Side-chain swaps in a nanobody against an Asp23 family protein

The target is an Asp23 family protein from Corynebacterium.

Target sequence, possibly a single domain: MATLSLDTAQELVESVQAVPGVHSMHAGRFGEVALLYPKQRVQGVRFLSSRESAFEVDIVASFDAGNLYELANQVRELATSALSKEDIDLPVRVVIADIAAEDER

Starting nanobody, numbered sequentially along the chain: QVQLQESGGGLVQAGGSLRLSCKASGITFPFDTETWYRQAPGKERELVALILLSGITRTVDSVKGRFTISRDNVQNTVYLEMNNLKPEDTAVYYCNALNLDYQLNYWGQGTQVTVSS

Computed backbone of the complex, before any changes:
């Protein structure tokens, strides 16, 4: 029963969006990638409970991101650190769900 | 032993066309992101076009309408169709394929495209 405090989730999303090459968080095709709290939601992150439990982070990369593999690794490290602060030991899955158009900076 | 092999580069006059291919061999899983990058002399490597597993494609504005990325899942090959080529398109073009779940990152060796005026 893994849960992440609202403060930690918000801090994580802010940190991920500050990584050069991350344009924004991606909420999934139907808004399904989110953590839900009373009165609000934090988009772009969720717990998975499929065959292997994991924590998922979905991003939109910038068109000029350069090295998408390194970008994904930086995001994975930030999420792993955030989970560790709350004693959660789960693998992190990073999904590049879209690339921002050049004019959407 | 996954390997990416680019082909189709060469010398072409401005206004001409080329089709680059990136054939993947040794695949036992799908890639989630396949990308063409280019690097001109003295410049940083830049993204040109990408295709996601879902089929979503993106191209940078400087090649929009001139370059098209596509994928043949049977042949495990990604293409970059380049039309109306300009001297500023001169660069080494690289293909890249990612599988982020397995933390796999493959690059081809690159193919030179030279567009003369």
């Amino acid at each position: 029963m893994a849960t992440l405090s609202l403060d930690t989730a918000q801090e994580l999303v802010e940190s991920v969006q500050a990584v050069p090459g991350v344009h924004s968080m991606h909420a999934g095709r139907f808004g399904e990638v989110a953590l839900l709290y009373p009165k609000q939601r934090v988009q772009g992150v969720r717990f998975l409970s499929s065959r292997e439990s994991a924590f998922e982070v979905d991003i939109v990369a910038s068109f000029d991101a350069g090295n998408l593999y390194e970008l994904a690794n930086q995001v994975r490290e930030l999420a792993t650190s955030a989970l560790s602060k709350e004693d959660i030991d789960l693998p992190v899955r990073v999904v590049i769900a879209d690339i921002a158009a050049e004019d959407e900076r | 032993q996954v390997q990416l092999q680019e082909s189709g580069g060469g010398l072409v006059q401005a206004g001409g066309s080329l089709r680059l291919s990136c054939k993947a061999s040794g695949i036992t899983f799908p890639f989630d992101t396949e990308t063409w990058y280019r690097q001109a002399p003295g410049k940083e490597r830049e993204l040109v076009a990408l295709i996601l597993l879902s089929g979503i494609t993106r191209t940078v504005d400087s090649v929009k309408g001139r370059f098209t990325i596509s994928r043949d899942n049977v042949q495990n090959t990604v293409y970059l169709e380049m039309n109306n080529l300009k001297p500023e398109d001169t660069a080494v073009y690289y293909c890249n394929a990612l599988n982020l779940d397995y933390q796999l990152n493959y690059w081809g060796q690159g193919t030179q495209v030279t567009v003369s005026s």

All structures and binding outcomes here are computational predictions, and none has been measured.

The first candidate makes the swaps Asp101→Leu/Asn105→Thr in the nanobody's CDR3 loop and comes out behind the starting design, which remains the baseline. Leu101 still lies against target Arg93 but cannot form the aspartate's salt bridge, while Thr105 rests on target Tyr69 as the asparagine did. The binder's Gln103 gains a hydrogen bond to target Arg76, and its Leu100 backbone loses one. The missing charge pair is a plausible cost.

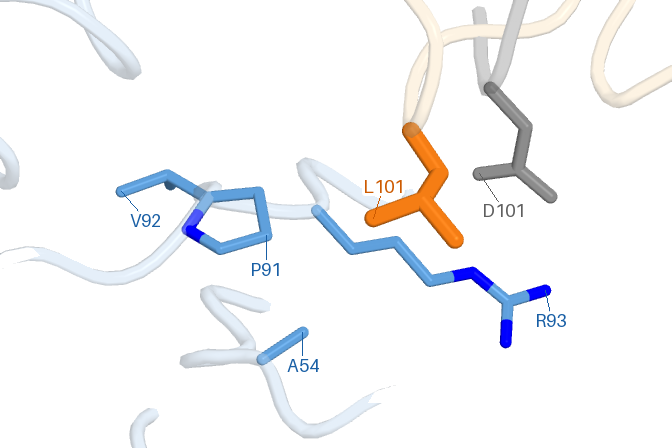
Asp101→Leu beside target Arg93, with the old side chain gray, the new one orange and target residues blue. These views use one predicted model apiece and draw its polar contacts as dashes; the description keeps to bonds found in a majority of the models.

Leu100→Phe/Leu104→Ala/Asn105→Glu, also in CDR3, falls behind in the prediction. Phe100 keeps the leucine's contacts with target Ala72, Ile96 and Arg76, position 104 still only grazes target Tyr69, and Glu105 stays against that ring. The binder's framework residue Tyr37 loses its packing on target Gly66, but the contacts give no clear explanation.

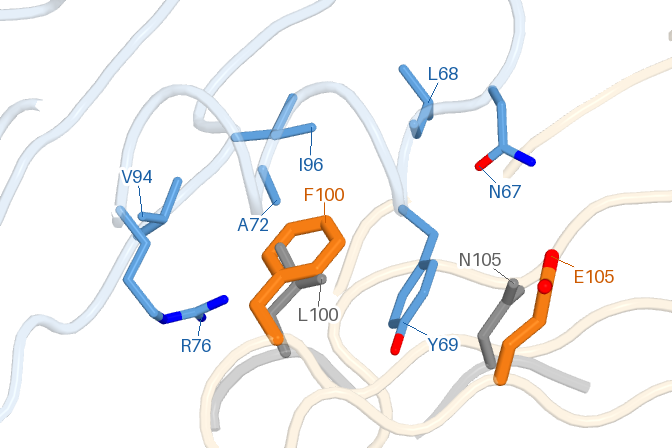
Leu100→Phe/Asn105→Glu with target Tyr69, Ala72, Arg76 and Ile96.

Pairing Leu100→Phe/Asp101→Leu puts the candidate ahead, and it becomes the baseline. The phenyl ring reaches target Val94 as well as Ala72 and Ile96, and the binder's Leu52 gains contact with target Ile96 and Asp98. Broader nonpolar packing may outweigh the lost salt bridge to target Arg93. Each swap has already appeared in a losing candidate, so the combination seems to matter.

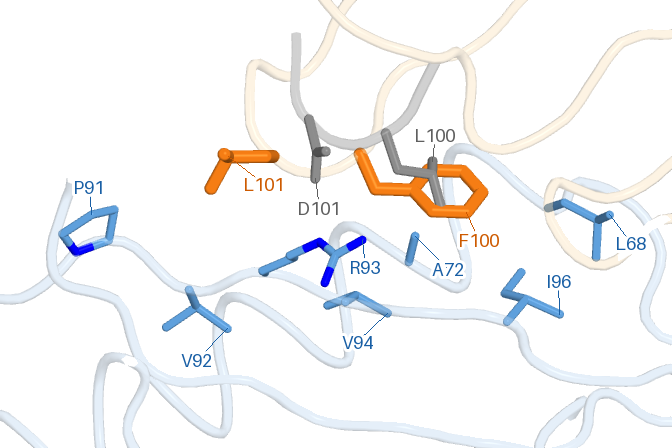
Leu100→Phe/Asp101→Leu with target Ala72, Arg93, Val94 and Ile96.

Thr33→Val/Ser54→Asn/Leu101→Asp comes out far ahead in the prediction, and all three swaps are carried forward. In CDR1, valine replaces a hydroxyl with a methyl and settles against target Leu68, which the threonine hardly reached. In CDR2, the longer Asn54 hydrogen-bonds to the backbone of target Ala97. The restored Asp101 only brushes target Val92 and Arg93 in this model, so the other two swaps offer the more visible explanation, although neither is tested alone.

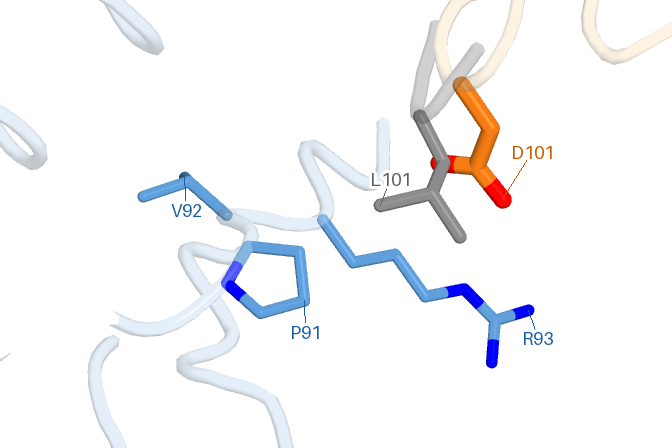
Leu101→Asp near target Pro91, Val92 and Arg93.

With Leu50→Phe/Leu98→Tyr/Phe100→Leu, the candidate drops far behind this new baseline. Before the swaps, Leu50 meets target Ile99, Leu98 meets target Leu68 and Tyr69, and Phe100 covers target Ala72 and Ile96. Afterward the nanobody cannot be placed reliably. Rings at 50 and 98 may crowd the interface, but there are no dependable contacts to confirm it.

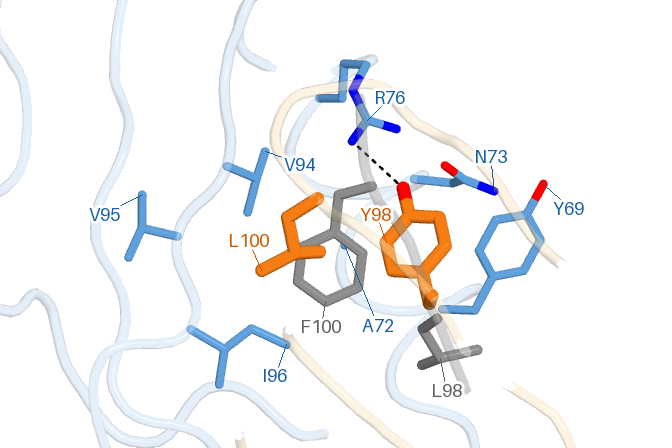
Leu98→Tyr/Phe100→Leu with target Tyr69, Ala72 and Ile96.

Phe100→Trp/Asp101→Ile also lands far behind, with no trustworthy model of the complex. The indole may be too large for the surface at target Ala72 and Ile96, and isoleucine removes a negative charge near target Arg93. Either could be responsible.

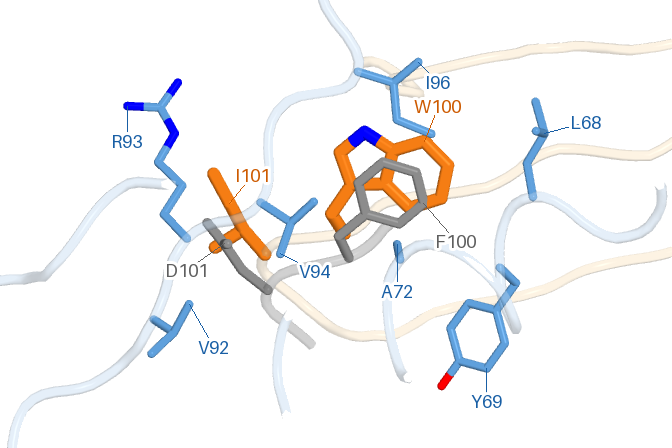
Phe100→Trp/Asp101→Ile with target Ala72, Arg93 and Ile96.

The prediction places Leu52→Tyr/Thr59→Leu/Gln103→Gly far behind and leaves its binding geometry uncertain. In the baseline, Leu52 fits against target Ile96, Asp98 and Ile99, Gln103 lies along target Tyr69 and Arg76, and Thr59 is peripheral. Extra bulk at 52 could disturb the fit, while glycine removes a contacting side chain and may loosen CDR3.

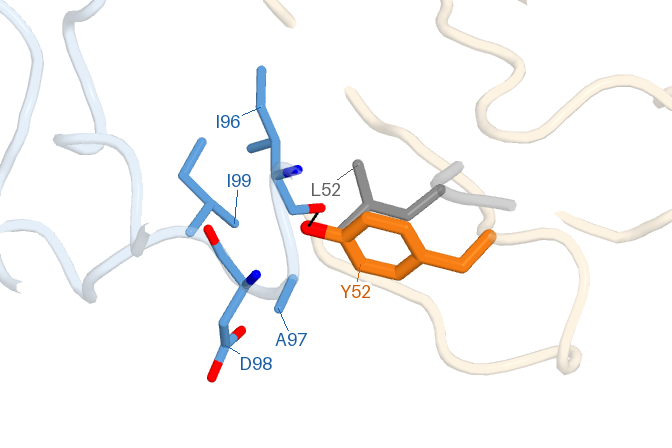
Leu52→Tyr beside target Ile96, Ala97, Asp98 and Ile99.

Asn54→His/Leu98→Gly/Gln103→Ser finishes far behind as well. His54 gives up the hydrogen bond to target Ala97 and finds no stable partner. Gly98 and Ser103 form hydrogen bonds to target Tyr69 and Asn73, respectively, but the packing of their larger predecessors disappears, and the binder's Val33 moves from target Leu68 to Tyr69. The new polar contacts apparently do not repay these losses.

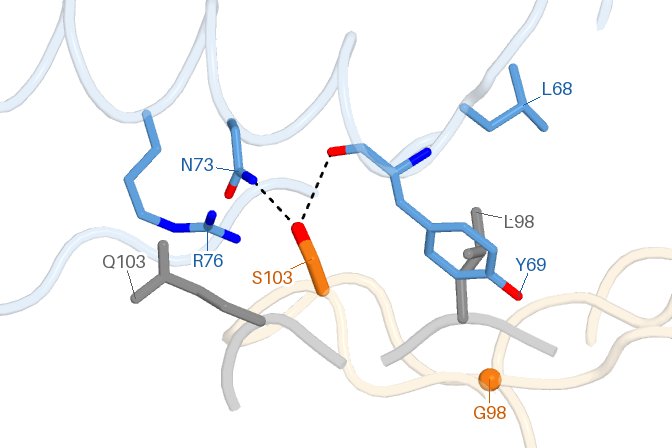
Leu98→Gly/Gln103→Ser with target Leu68, Tyr69, Asn73 and Arg76.

A candidate carrying Thr59→Val/Phe100→Tyr/Asn105→Ile comes out far behind, without a convincing bound arrangement. Tyrosine would bring a hydroxyl to the nonpolar patch at target Ala72 and Ile96, where burying it without a partner could be costly. That remains an inference, since the other swaps may also contribute.

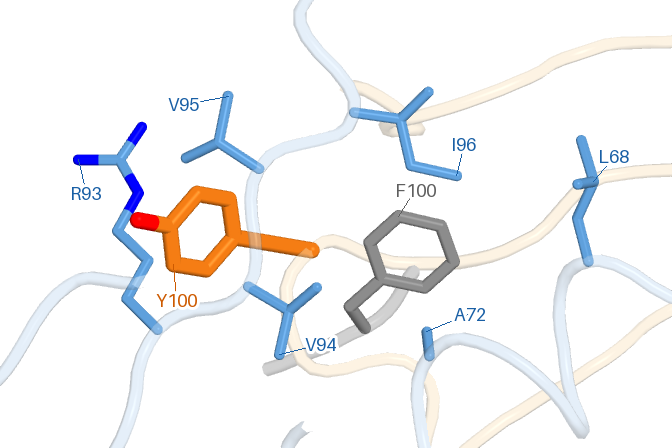
Phe100→Tyr laid onto the baseline's pose, near target Leu68, Ala72 and Ile96.

Leu98→Ala/Leu104→Ala/Asn105→Glu moves ahead in the prediction and becomes the baseline. Ala98 keeps contact with target Tyr69 but releases target Leu68, which the binder's Leu50 and Phe100 now touch, suggesting that the smaller residue lets its neighbors close in. Glu105 adds a hydrogen bond to target Asn67, while Ala104 remains marginal. The binder's Arg58 trades its salt bridge to target Asp98 and hydrogen bond to target Ile99 for a bond to the backbone of target Phe63.

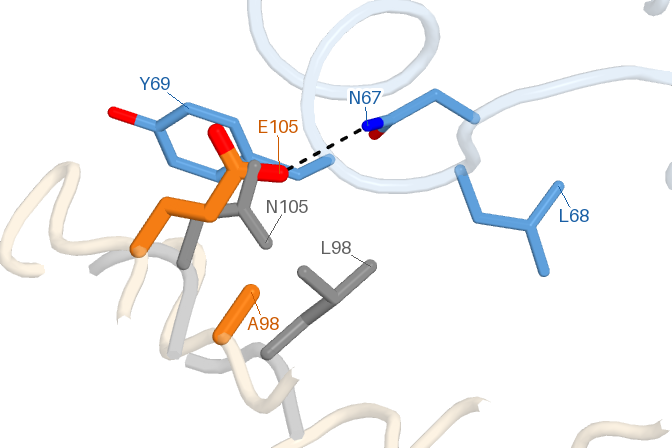
Leu98→Ala/Asn105→Glu with target Asn67, Leu68 and Tyr69.

Tyr102→Leu/Ala104→Leu/Glu105→Asn reverses two of those swaps and comes out behind. Position 102 has no lasting contact with either side chain, and 104 only skims target Tyr69. The visible loss is the hydrogen bond to target Asn67, which the shorter Asn105 does not make, so the reach of glutamate probably helps.

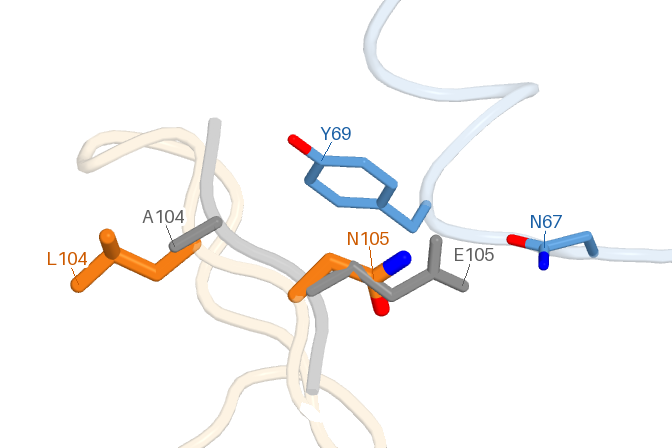
Ala104→Leu/Glu105→Asn beside target Asn67 and Tyr69.

Phe100→Leu/Asp101→Ser ends up behind in the prediction. In the current baseline, Phe100 spans target Leu68, Tyr69, Ala72 and Ile96, and Asp101 again forms a salt bridge with target Arg93. Leucine covers the same patch except for Leu68, and neutral serine scarcely reaches the arginine. Both nonpolar coverage and charge pairing shrink, and their effects cannot be separated.

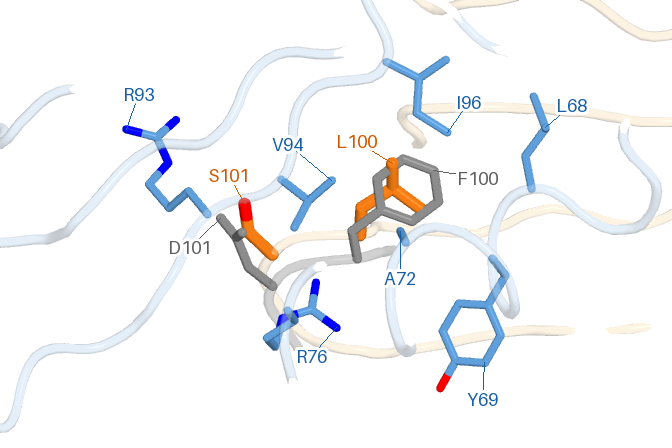
Phe100→Leu/Asp101→Ser with target Leu68, Ala72, Arg93 and Ile96.

Swapping Leu52→Phe/Thr59→Ser/Ala104→Ser leaves the candidate behind. Phe52 keeps target Ile96 but exchanges Ile99 for Ala97 and Asp98, while both serines stay at the margin. Although the framework gains contacts, the binder's Val33 and Leu50 leave target Leu68, and its Asn54 loses the bond to target Ala97. The larger ring may be displacing its neighbors.

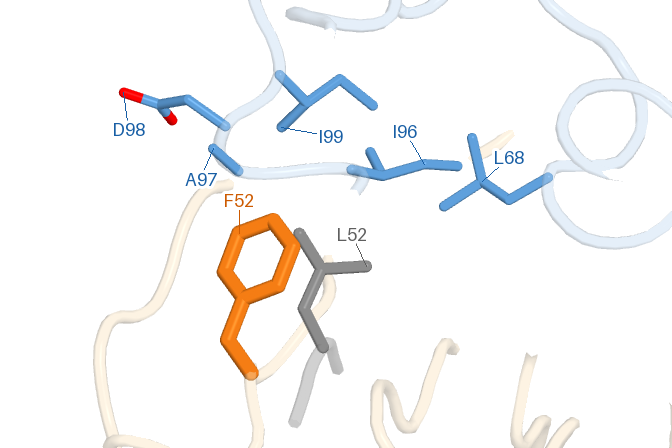
Leu52→Phe with target Leu68 and Ile96 through Ile99.

Thr59→Val/Ala98→Trp/Glu105→Trp falls far behind, and no reliable complex emerges. Both tryptophans replace residues that rest on target Tyr69, and the carboxylate that bonded to target Asn67 is gone. Overcrowding is a reasonable guess, consistent with the earlier candidate bearing tyrosine at 98.

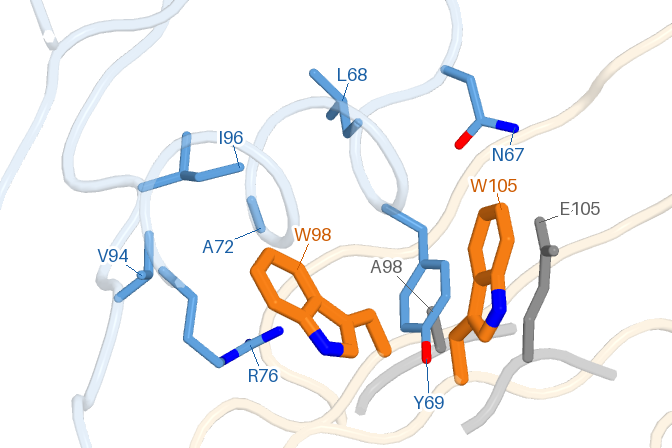
Ala98→Trp/Glu105→Trp with target Asn67, Leu68 and Tyr69.

For Leu50→Val/Arg58→His/Glu105→Asp, the predicted result is behind the baseline. Val50 preserves contact with target Leu68 and Ile99. His58 still touches target Phe63 and Ile99 but lacks the arginine's hydrogen bonds to the target backbone at Phe63 and Ala65. Asp105 retains the charge of glutamate yet misses target Asn67. At both polar positions, length appears to matter.

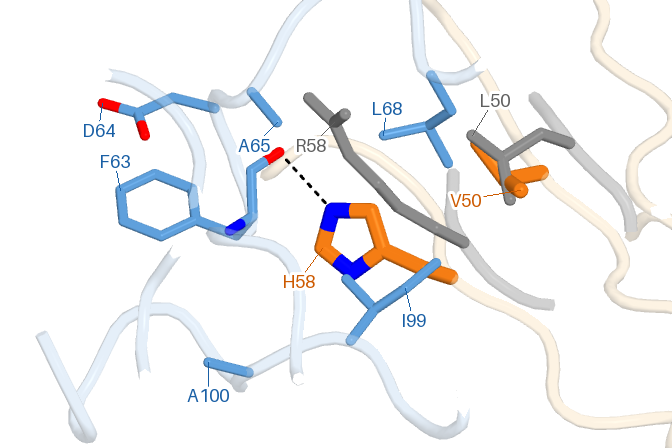
Leu50→Val/Arg58→His with target Phe63, Ala65, Leu68 and Ile99.

Phe100→Leu/Asp101→Tyr comes out behind too. Leu100 again falls short of target Leu68, and Tyr101 lies against target Arg93 in place of the salt bridge. Aromatic rings can interact favorably with arginine, but here that contact does not seem to cover the combined losses.

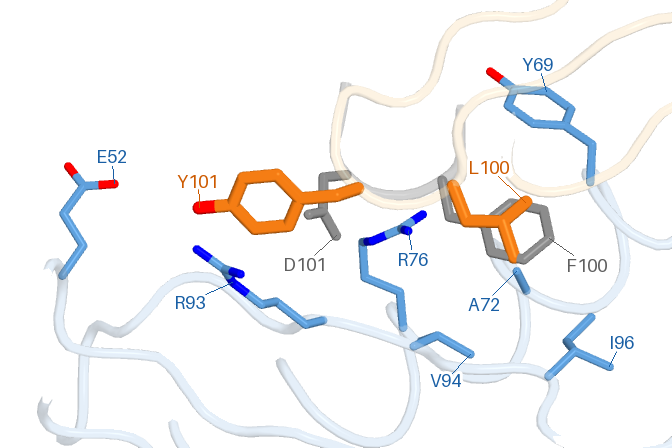
Phe100→Leu/Asp101→Tyr with target Tyr69, Ala72, Arg93 and Ile96.

The prediction puts Leu52→Lys/Phe100→Leu/Asp101→Gly far behind. The nanobody shifts on the target, with Lys52 making only glancing contact, Leu100 missing target Leu68 and Ile96, and Gly101 holding nothing. The binder's Val33 and Leu50 also lose target Leu68, and its Asn54 loses the bond to target Ala97. A charged residue facing target Ile96 and Ile99 may explain why this setback exceeds those with swaps only to Leu100 and at 101, though glycine's flexibility could contribute.

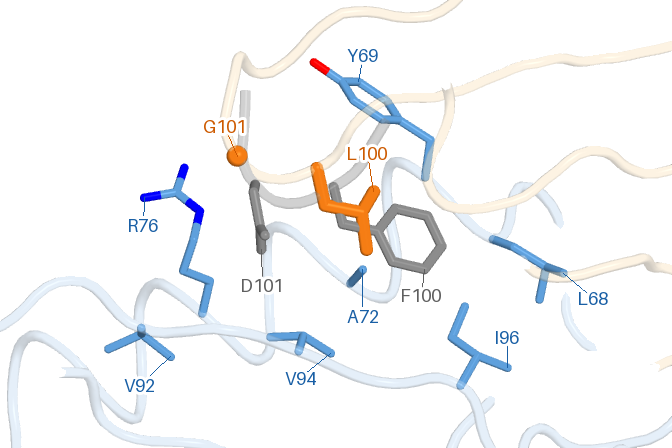
Phe100→Leu/Asp101→Gly with target Leu68, Tyr69, Ala72 and Ile96.

Asn54→Tyr/Thr59→Ala/Asp101→Asn comes out behind. Tyr54 forfeits the bond to target Ala97, and position 59 remains out of contact. Asn101 touches target Arg93 and hydrogen-bonds to the backbone of target Val94, but has no charge for a salt bridge. The new bond seems insufficient to replace what is lost.

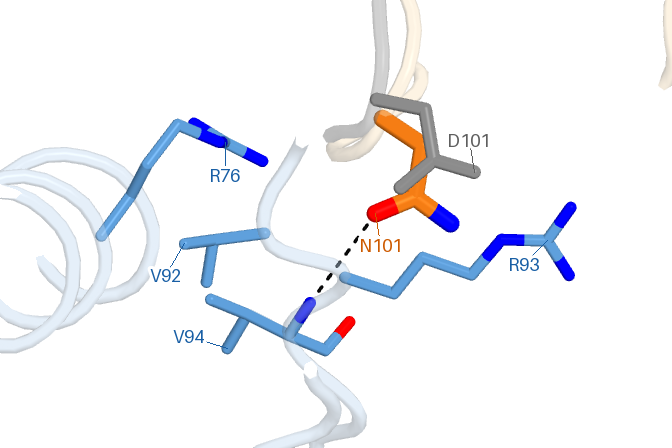
Asp101→Asn with target Arg76, Val92, Arg93 and Val94.

The best design overall is therefore the baseline established by Leu98→Ala/Leu104→Ala/Asn105→Glu. It differs from the starting nanobody by Thr33→Val/Ser54→Asn/Leu98→Ala/Leu100→Phe/Leu104→Ala/Asn105→Glu and comes out far ahead of it in the prediction, with a confidently modelled interface.

Final sequence: QVQLQESGGGLVQAGGSLRLSCKASGITFPFDVETWYRQAPGKERELVALILLNGITRTVDSVKGRFTISRDNVQNTVYLEMNNLKPEDTAVYYCNAANFDYQAEYWGQGTQVTVSS

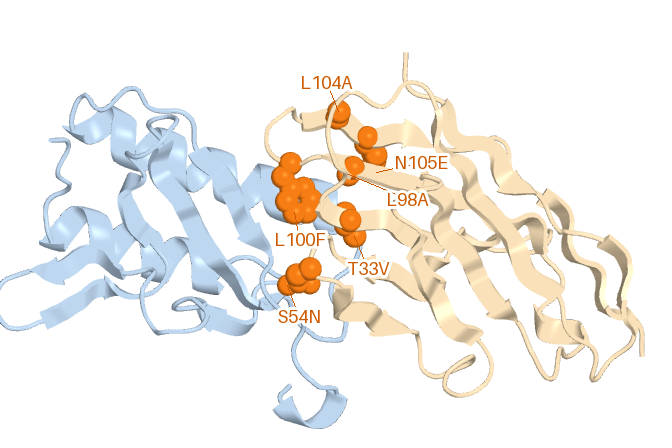
The final complex, with the target pale blue, the binder pale orange and side chains that differ from the start as orange spheres.

Because every candidate combines swaps, preferences at single positions are inferences. The predictions favor a binder that covers the target's Leu68, Tyr69, Ala72, Ile96 and Ile99 with closely sized nonpolar side chains. Binder Phe100 is central, bridging the target's helix and strand, with support from Val33, Leu50 and Leu52. At binder position 98, leucine is workable and alanine appears to leave useful room for neighbors.

Around that core, the predictions favor polar side chains with suitable reach and charge: Asn54 for the backbone of target Ala97, Arg58 for the backbone of target Phe63 and Ala65, Gln103 along target Tyr69 and Arg76, and Glu105 for target Asn67. Asp101 suits target Arg93, although one candidate advances without it. Binder positions 59, 102 and 104 make little direct contact.

The swaps to avoid, on this computed evidence, are aromatic rings at binder positions 50, 52, 54 and 98, lysine at 52, tryptophan or tyrosine at 100, shorter or bulky nonpolar replacements for Glu105, and glycine at the contacting positions of CDR3.